Mutating a minibinder against a universal stress protein

The target is a universal stress protein from Paenibacillaceae.

Target sequence: MNYHHILAAYDGSKASEKALTHAVKIVGSHPGSRLTVAHVVTRLPYSLAGYGLVLTDGIQEKIQEYENTLLQQMTDKIESLPYASIAVLKGNAATAILEHATENNCDLIIIGNRGLGPIREWMLGSVSHEVVQQAKIPVLIIK

Starting binder sequence: GEYEEEYTRYYYDDENDIYMIVYYILYYDEDDNVSGMDVWIYFEADPDYYTEFKFPKLNYEDDDELEEQIEEIIEALVDFLVPFYVVRNQ

Co-folded model of the target and the binder:
Amino acid sequence: MNYHHILAAYDGSKASEKALTHAVKIVGSHPGSRLTVAHVVTRLPYSLAGYGLVLTDGIQEKIQEYENTLLQQMTDKIESLPYASIAVLKGNAATAILEHATENNCDLIIIGNRGLGPIREWMLGSVSHEVVQQAKIPVLIIK
Amino acid sequence: GEYEEEYTRYYYDDENDIYMIVYYILYYDEDDNVSGMDVWIYFEADPDYYTEFKFPKLNYEDDDELEEQIEEIIEALVDFLVPFYVVRNQ
Repeated sequence: MNYHHILAAYDGSKASEKALTHAVKIVGSHPGSRLTVAHVVTRLPYSLAGYGLVLTDGIQEKIQEYENTLLQQMTDKIESLPYASIAVLKGNAATAILEHATENNCDLIIIGNRGLGPIREWMLGSVSHEVVQQAKIPVLIIK
Repeated sequence: GEYEEEYTRYYYDDENDIYMIVYYILYYDEDDNVSGMDVWIYFEADPDYYTEFKFPKLNYEDDDELEEQIEEIIEALVDFLVPFYVVRNQ
């Protein structure tokens, strides 16, 4: 099993933390392998914008605090790796992850089975589900 | 005349063991139609860390649609905030 460029998706959830830990271990055991830790910037759900939510400074401050914390967590996790980088992506999470993986010739995506949101019974998180459905490379789902 | 009504809902995120309090105000026009809503969401363990959301105009056709919109909005707001609180407390 020789992966040359692994993309690990991260959102601060327990599942994504486990996913990142797995990715670091895999890359660390294969000299020359690259790791991209991908985080898709938190966006206001489209449904809320459709109801006319006013974006306040208070909401923006909480988004910024969250994003800064995640950046630090990702940085700490990859600090010792010689060929690792962080990609901060925008847009639909699954689409952004898949497009970035393709554009950078990633050969494995590692992703948690769900994000930070409430668990829906019987389902993968929506991002993981779509990534598995649409990916053209192996996807490793971490529980 | 115009008036307002206050509501409180309690929400529990069992995945992360987080208790939240959702306080919202519905604003009514002179015809008893809801014109807008303000929502405050608090985390029970850290009530000073709260977020205010403003919906200055709600559009709906009947009371059933309005109830559905309010429930959908509150669920979406709670889902939006849980990650921020989880990560803040790691």

All structures and outcomes here are computed predictions, plausible but untested by experiment.

Q: In round 1, does the variant with D13E, E72Q and L77I lose or gain affinity relative to the starting binder?

A: Neither, by prediction. The binder's Gln72 keeps the hydrogen bond Glu72 makes to target Tyr51, Ile77 takes over from leucine against target Leu48, and position 13 still only grazes target Pro118. These conservative mutations seem to do the same jobs. The starting binder remains the template, the best design so far, on which each new round builds.

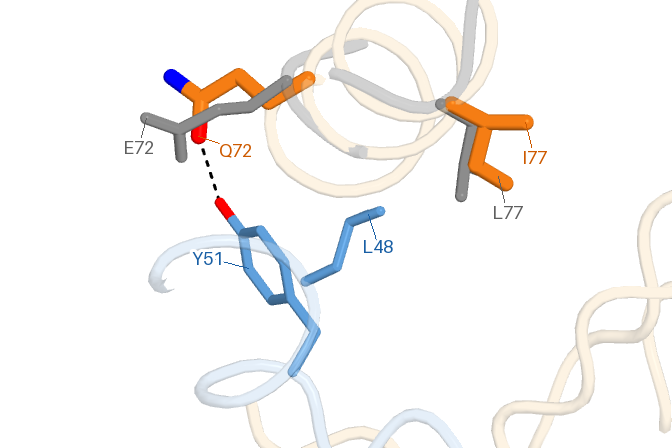
E72Q and L77I beside target Leu48 and Tyr51, with old side chains gray, new ones orange and target residues blue. The close-ups each come from a single predicted structure, whose polar contacts are dashed; the description keeps to bonds found in a majority of the models.

Q: What do N16Q, Y50T and F80I do to affinity in round 2?

A: Nothing meaningful, as modelled. The binder's smaller Ile80 holds target Leu44 and Pro45 but lacks phenylalanine's reach to Ile59 and Ile63. Binder position 50 bonds to target Lys62 through its backbone, which threonine also supplies. The template stays.

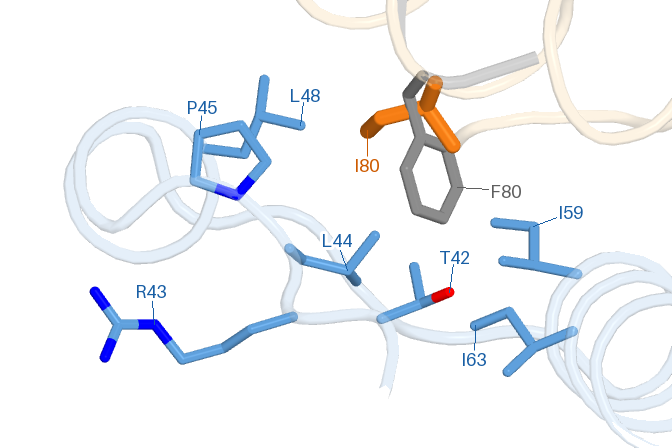
F80I among target Leu44, Pro45, Ile59 and Ile63.

Q: Would Y49W and I73E, in round 3, tighten or loosen the grip on the target?

A: Loosen it, the prediction says, so both are dropped. Binder positions 49 and 73 still touch target Lys62 and Tyr51, respectively, but the binder's Phe55 loses target Leu48. Placing a charge where isoleucine meets an aromatic ring may be costly, though the tryptophan could also contribute.

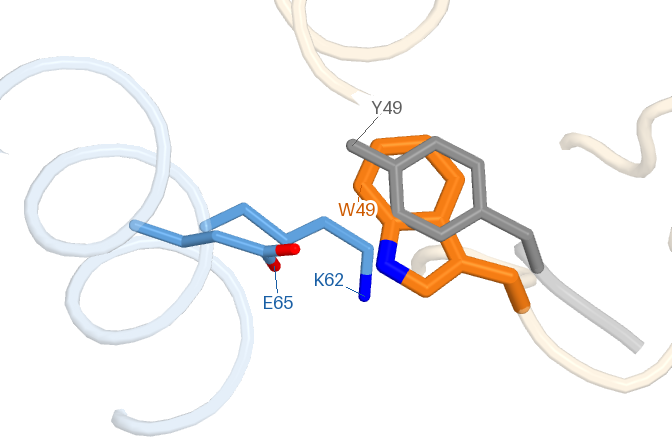
Y49W near target Lys62 and Glu65.

Q: Do E15D, F80W and P83R disrupt association with the target in round 4?

A: No, predicted association is about the same, and the template stands. The binder's Trp80 keeps phenylalanine's nonpolar contacts and adds a hydrogen bond to target Thr42. However, Arg83 gives up proline's contact with target Tyr66, and Asp15 loses target Ile119. Gains and losses may cancel.

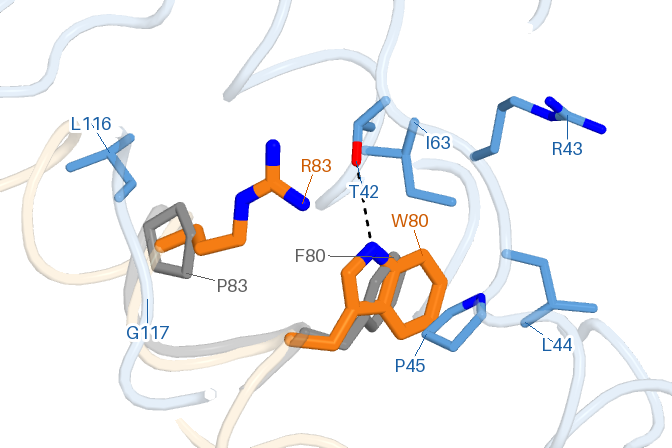
F80W and P83R with target Thr42, Leu44, Pro45 and Leu116.

Q: Could you tell me whether round 5's D13Q and F84M variant loses or gains affinity?

A: Neither is predicted, so the template is unchanged. The binder's Met84 loses phenylalanine's contact with target Thr42 but still lies against Lys62, Ile63 and Tyr66, suggesting that a flexible nonpolar chain can serve here. Binder position 13 gives up only a glancing contact.

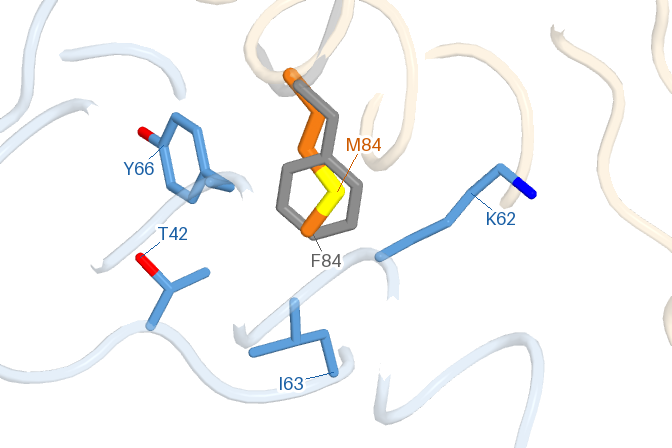
F84M among target Thr42, Lys62, Ile63 and Tyr66.

Q: What do E15D and P83L do to affinity in round 6?

A: They raise predicted affinity, and both enter the template. Where the binder's Pro83 touches target Tyr66 and Leu116, Leu83 meets Asp11, Ser13 and Tyr66. Leucine also generally suits a helix better, because proline lacks the backbone NH needed for helical hydrogen bonding. In a binder loop, Asp15 trades contact with target Ile119 for a backbone hydrogen bond to target Lys14. Either mutation may contribute, although E15D brings no net gain with its round 4 partners.

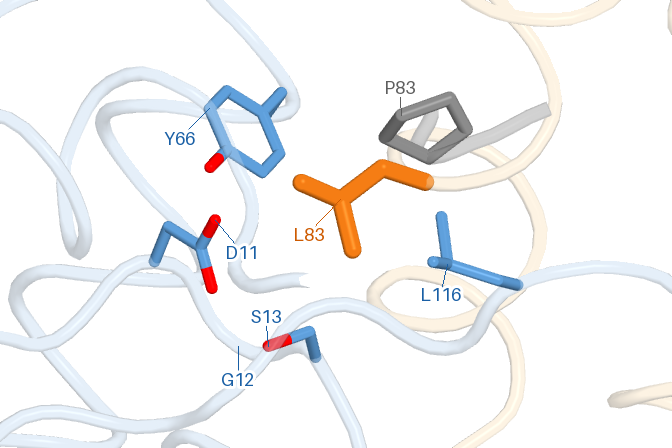
P83L with target Asp11, Ser13, Tyr66 and Leu116.

Q: Would Y50N, F55M and E72D tighten or loosen the grip in round 7?

A: Loosen it greatly, as modelled, and none is kept. On the binder's fourth strand, Met55 retains target Tyr51 and Leu53 but loses phenylalanine's contact with Leu48. The binder's Asp72, shorter than glutamate, no longer bonds to target Tyr51. Position 50 keeps its backbone bond, so the damage probably centres on the target's Leu48 and Tyr51.

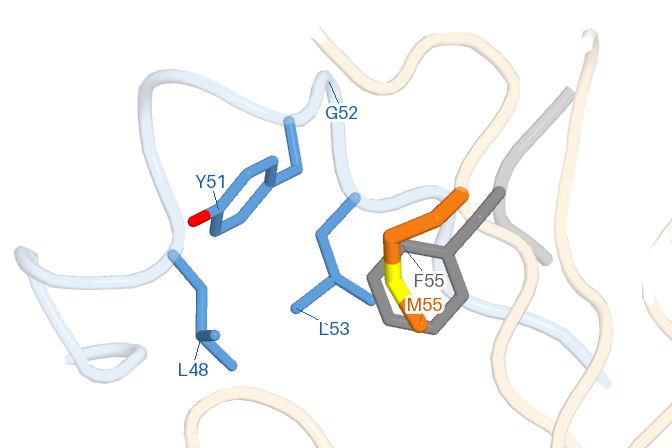
F55M beside target Leu48, Tyr51, Gly52 and Leu53.

Q: Do K54Y and L83F disrupt association in round 8?

A: Yes, severe disruption is predicted, and the template stays. The binder's Tyr54 preserves the backbone pairing with target Val54. Phe83 keeps target Ser13 but exchanges Asp11 and Tyr66 for Gly115 and Leu116, so the ring may fit leucine's site poorly. Binder Phe55 also loses target Leu48.

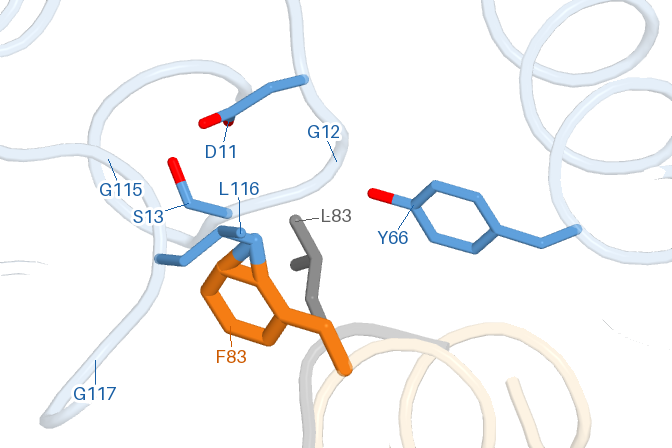
L83F with target Asp11, Ser13, Tyr66, Gly115 and Leu116.

Q: Does round 9's Q69D and L83Y variant lose or gain affinity against the template?

A: It loses a great deal of predicted affinity and is set aside. The binder's Asp69 adds a hydrogen bond to target Tyr51, which glutamine simply touches. Tyr83, however, leaves target Asp11 and Ser13 for Thr42 and Leu116, again suggesting that a ring cannot sit where leucine does.

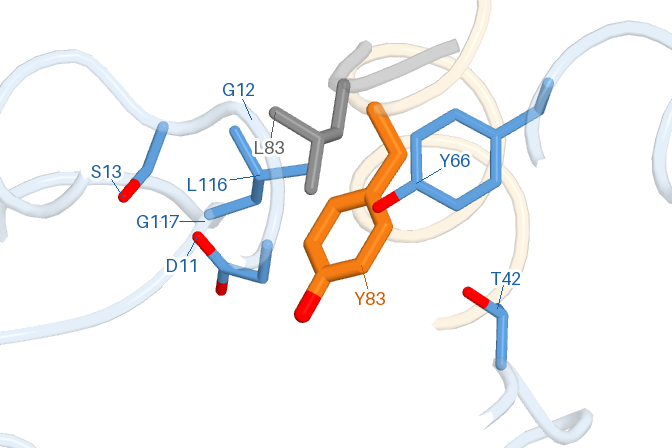
L83Y with target Asp11, Ser13, Thr42, Tyr66 and Leu116.

Q: What do Y49L and F55E do to affinity in round 10?

A: They sharply lower predicted affinity, and neither is kept. The variant cannot be placed reliably on the target, so its contacts are unknown. In the template, Tyr49 touches target Lys62, while Phe55 nestles among target Leu48, Tyr51 and Leu53, a greasy patch that probably suits charged glutamate badly.

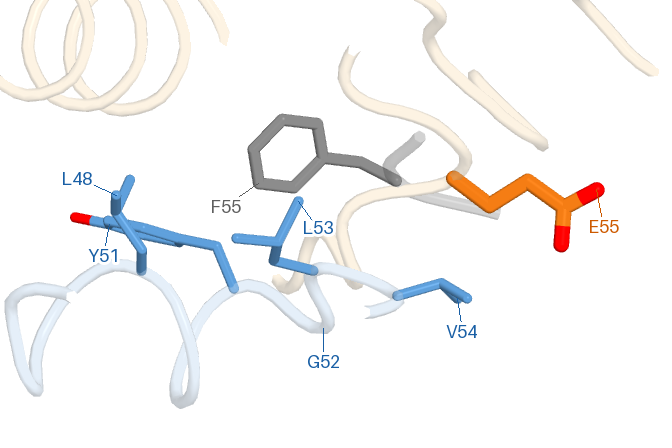
F55E, laid onto the template's pose, near target Leu48, Tyr51 and Leu53.

Q: Would L83E and Q90G tighten or loosen the grip in round 11?

A: A much looser grip is expected, so the template stands. The binder's Glu83 bonds to the backbone of target Gly117 but abandons Asp11, Ser13 and Tyr66, perhaps repelled by the aspartate. At the binder's tip, Gly90 loses glutamine's hydrogen bonds to target Gly12 and Gln73. Both losses could matter.

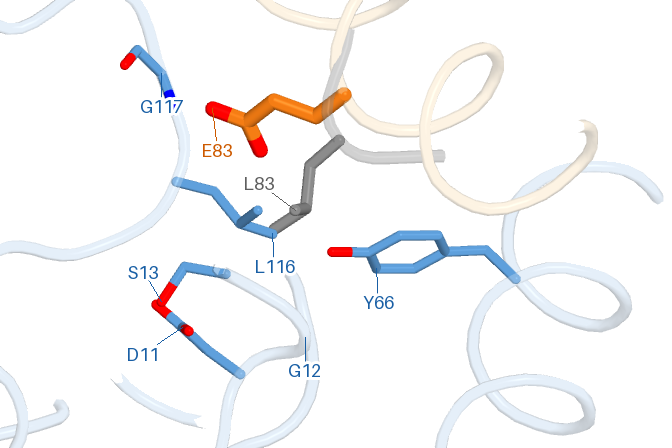
L83E with target Asp11, Ser13, Tyr66, Leu116 and Gly117.

Q: Do N16H, I18V and F80W disrupt association in round 12?

A: No, predicted association is promoted, and all three join the template. Unlike phenylalanine, tryptophan has a ring NH to donate. The binder's Trp80 hydrogen-bonds to target Thr42 and the Arg43 backbone while covering Leu44, Pro45, Ile59 and Ile63. Where binder Asn16 only brushes target Lys14, His16 rests against Ser13 and Lys14 and bonds to the latter's backbone. Binder Val18 makes no lasting target contact. Since F80W also appears in the neutral round 4, any benefit may depend on its partners.

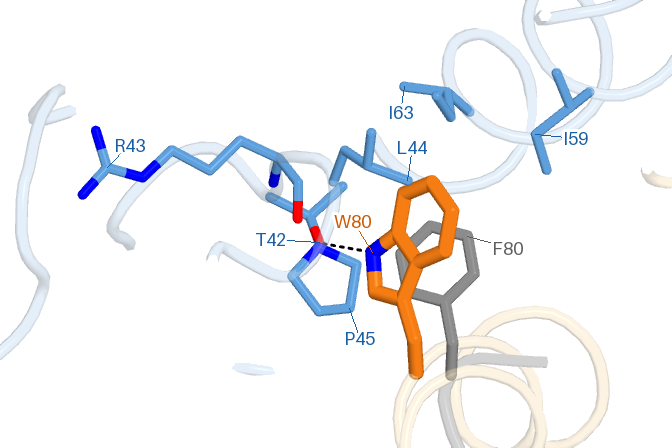
F80W among target Thr42, Arg43, Leu44, Pro45, Ile59 and Ile63.

Q: Could you tell me whether round 13's W80Y and V87T variant loses or gains affinity?

A: It loses heavily in the prediction and is discarded. The binder's Tyr80 stays by the target loop from Thr42 to Pro45 but misses Ile59 and Ile63. Binder Thr87, more polar than valine, loses target Gly12, Leu70 and Gln73. Reduced nonpolar coverage is a plausible cause.

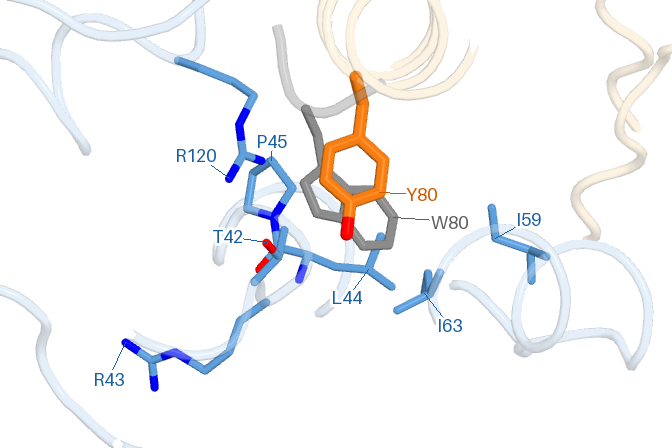
W80Y among target Thr42, Arg43, Leu44, Pro45, Ile59 and Ile63.

Q: What do I73T, L81M and F84M do to affinity in round 14?

A: They lower computed affinity steeply, so the template stays. The binder's Thr73 loses isoleucine's contact with target Tyr51, Met81 loses a faint touch on target Ile59, and Met84 retains only target Tyr66. Binder His16 also lets go. F84M is tolerated in round 5, so the other mutations or the changed template probably matter.

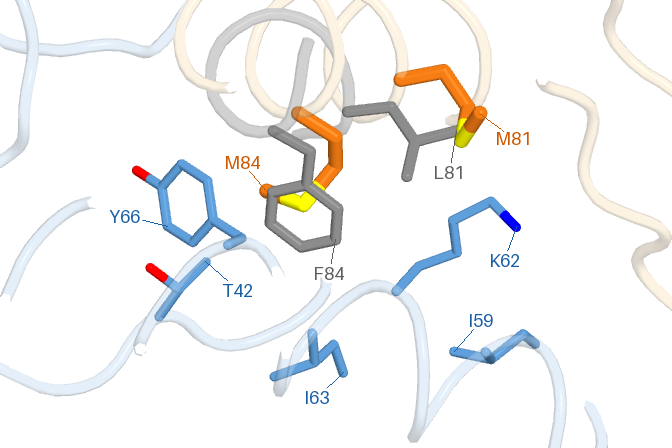
F84M and L81M with target Thr42, Ile59, Lys62, Ile63 and Tyr66.

Q: Would T51D and W80I tighten or loosen the grip in round 15?

A: Loosen it considerably, by prediction, and neither is kept. The binder's Asp51 gains a salt bridge to target Lys62 but loses Ile59. Ile80 reaches only target Thr42 and Leu44, without tryptophan's hydrogen bonds. Isoleucine passes in place of phenylalanine in round 2, but this template may have more to lose.

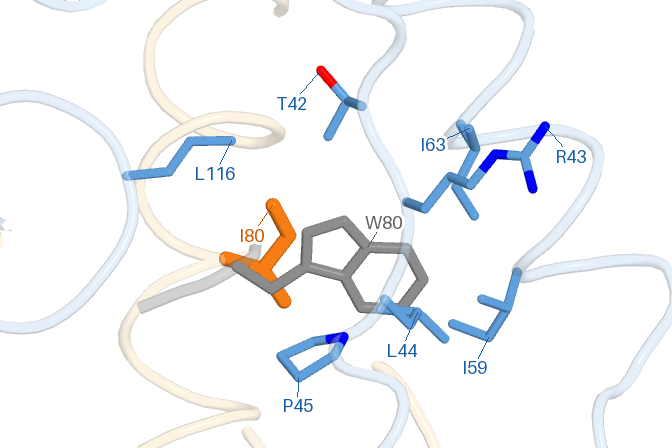
W80I among target Thr42, Arg43, Leu44, Pro45, Ile59 and Ile63.

Q: Do F55V and W80F disrupt association in round 16?

A: Yes, modelled association weakens, and the template stands. The binder's Phe80 touches everything tryptophan covers but cannot make its hydrogen bonds. The smaller Val55 keeps target Leu53 and loses Tyr51. Either loss could explain the decline.

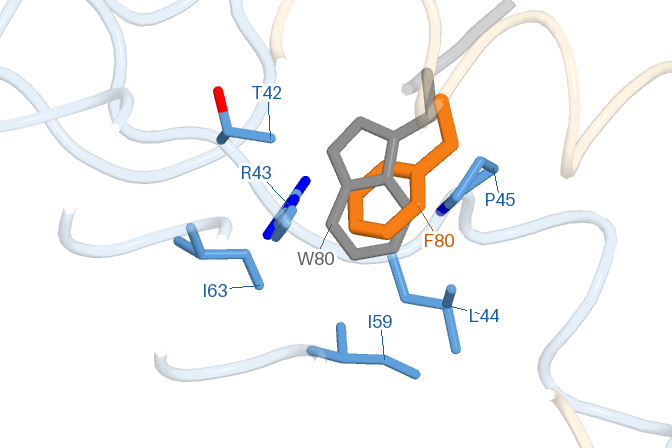
W80F among target Thr42, Arg43, Leu44, Pro45, Ile59 and Ile63.

Q: Does round 17's W80F and L83P variant lose or gain affinity?

A: It loses predicted affinity, so neither starting residue returns. The binder's Phe80 lacks tryptophan's hydrogen bonds and its contact with target Ile59, while Pro83 shifts from target Asp11 and Ser13 to Tyr66 and Leu116. Binder His16 disengages too, hinting that these sites support one another.

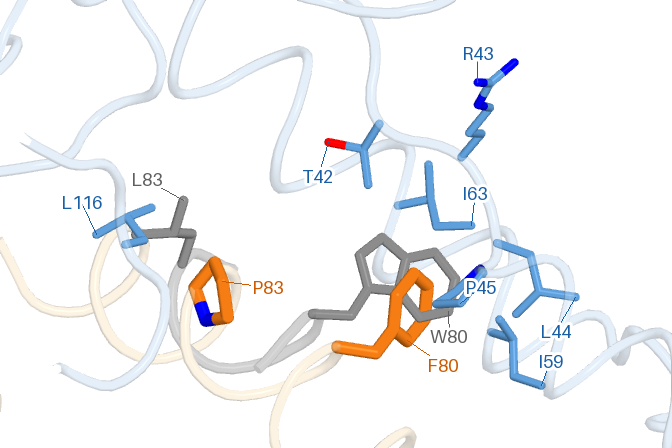
W80F and L83P with target Thr42, Leu44, Pro45, Ile63 and Leu116.

Q: What do Y49F and L83V do to affinity in round 18?

A: They greatly lower expected affinity, and both are dropped. The binder's Phe49 still touches target Lys62, but Val83 leaves target Asp11 and Ser13 for Tyr66 and Leu116, and binder His16 loses its hold. Valine's shorter reach and poorer fit in helices may be responsible.

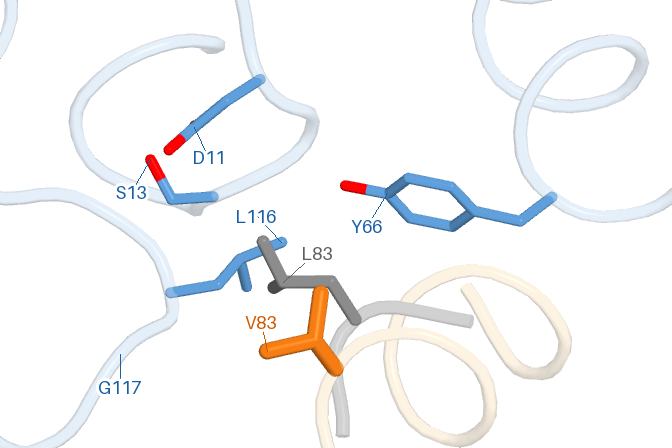
L83V with target Asp11, Ser13, Tyr66 and Leu116.

The best design overall comes from round 12. It carries E15D, N16H, I18V, F80W and P83L, is predicted to bind far better than the start, and has a confidently modelled interface.

Final binder sequence: GEYEEEYTRYYYDDDHDVYMIVYYILYYDEDDNVSGMDVWIYFEADPDYYTEFKFPKLNYEDDDELEEQIEEIIEALVDWLVLFYVVRNQ

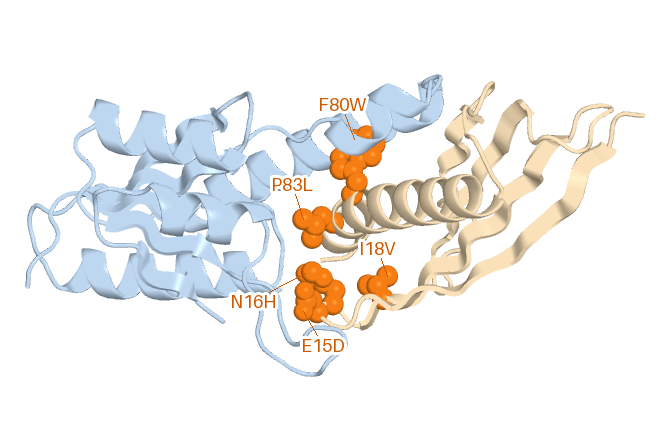
The final complex, with the target pale blue, the binder pale orange and side chains that differ from the start as orange spheres.

The predictions favor a binder that lays a largely nonpolar helix face across this target, though mutations are always tested in groups, so individual preferences are inferences. At binder position 80 they favor tryptophan, which spans from the target's Thr42 loop to Ile59 and Ile63 while making hydrogen bonds. At 83 they favor leucine, the only residue tried there that reaches both target Asp11 and Ser13. The binder's Asp15 and His16 engage the neighboring target Lys14, and its Phe84, Val87, Arg88 and Gln90 extend the interface along the target helix from Lys62 to Gln73.

Around target Leu48, Tyr51 and Leu53, the favored binder keeps an aromatic ring at 55, nonpolar side chains at 73 and 77, and a polar one at 72 long enough to reach the tyrosine. Binder positions 50 and 54 contribute backbone hydrogen bonds that survive the substitutions tried.

The predictions argue against shrinking the binder's Trp80 or Phe55, putting charged or polar residues at 55, 73 or 87, and replacing Leu83 with an aromatic, acidic or shorter residue. They also suggest that a new hydrogen bond or salt bridge is a poor trade when it comes with the loss of well-fitted nonpolar contacts.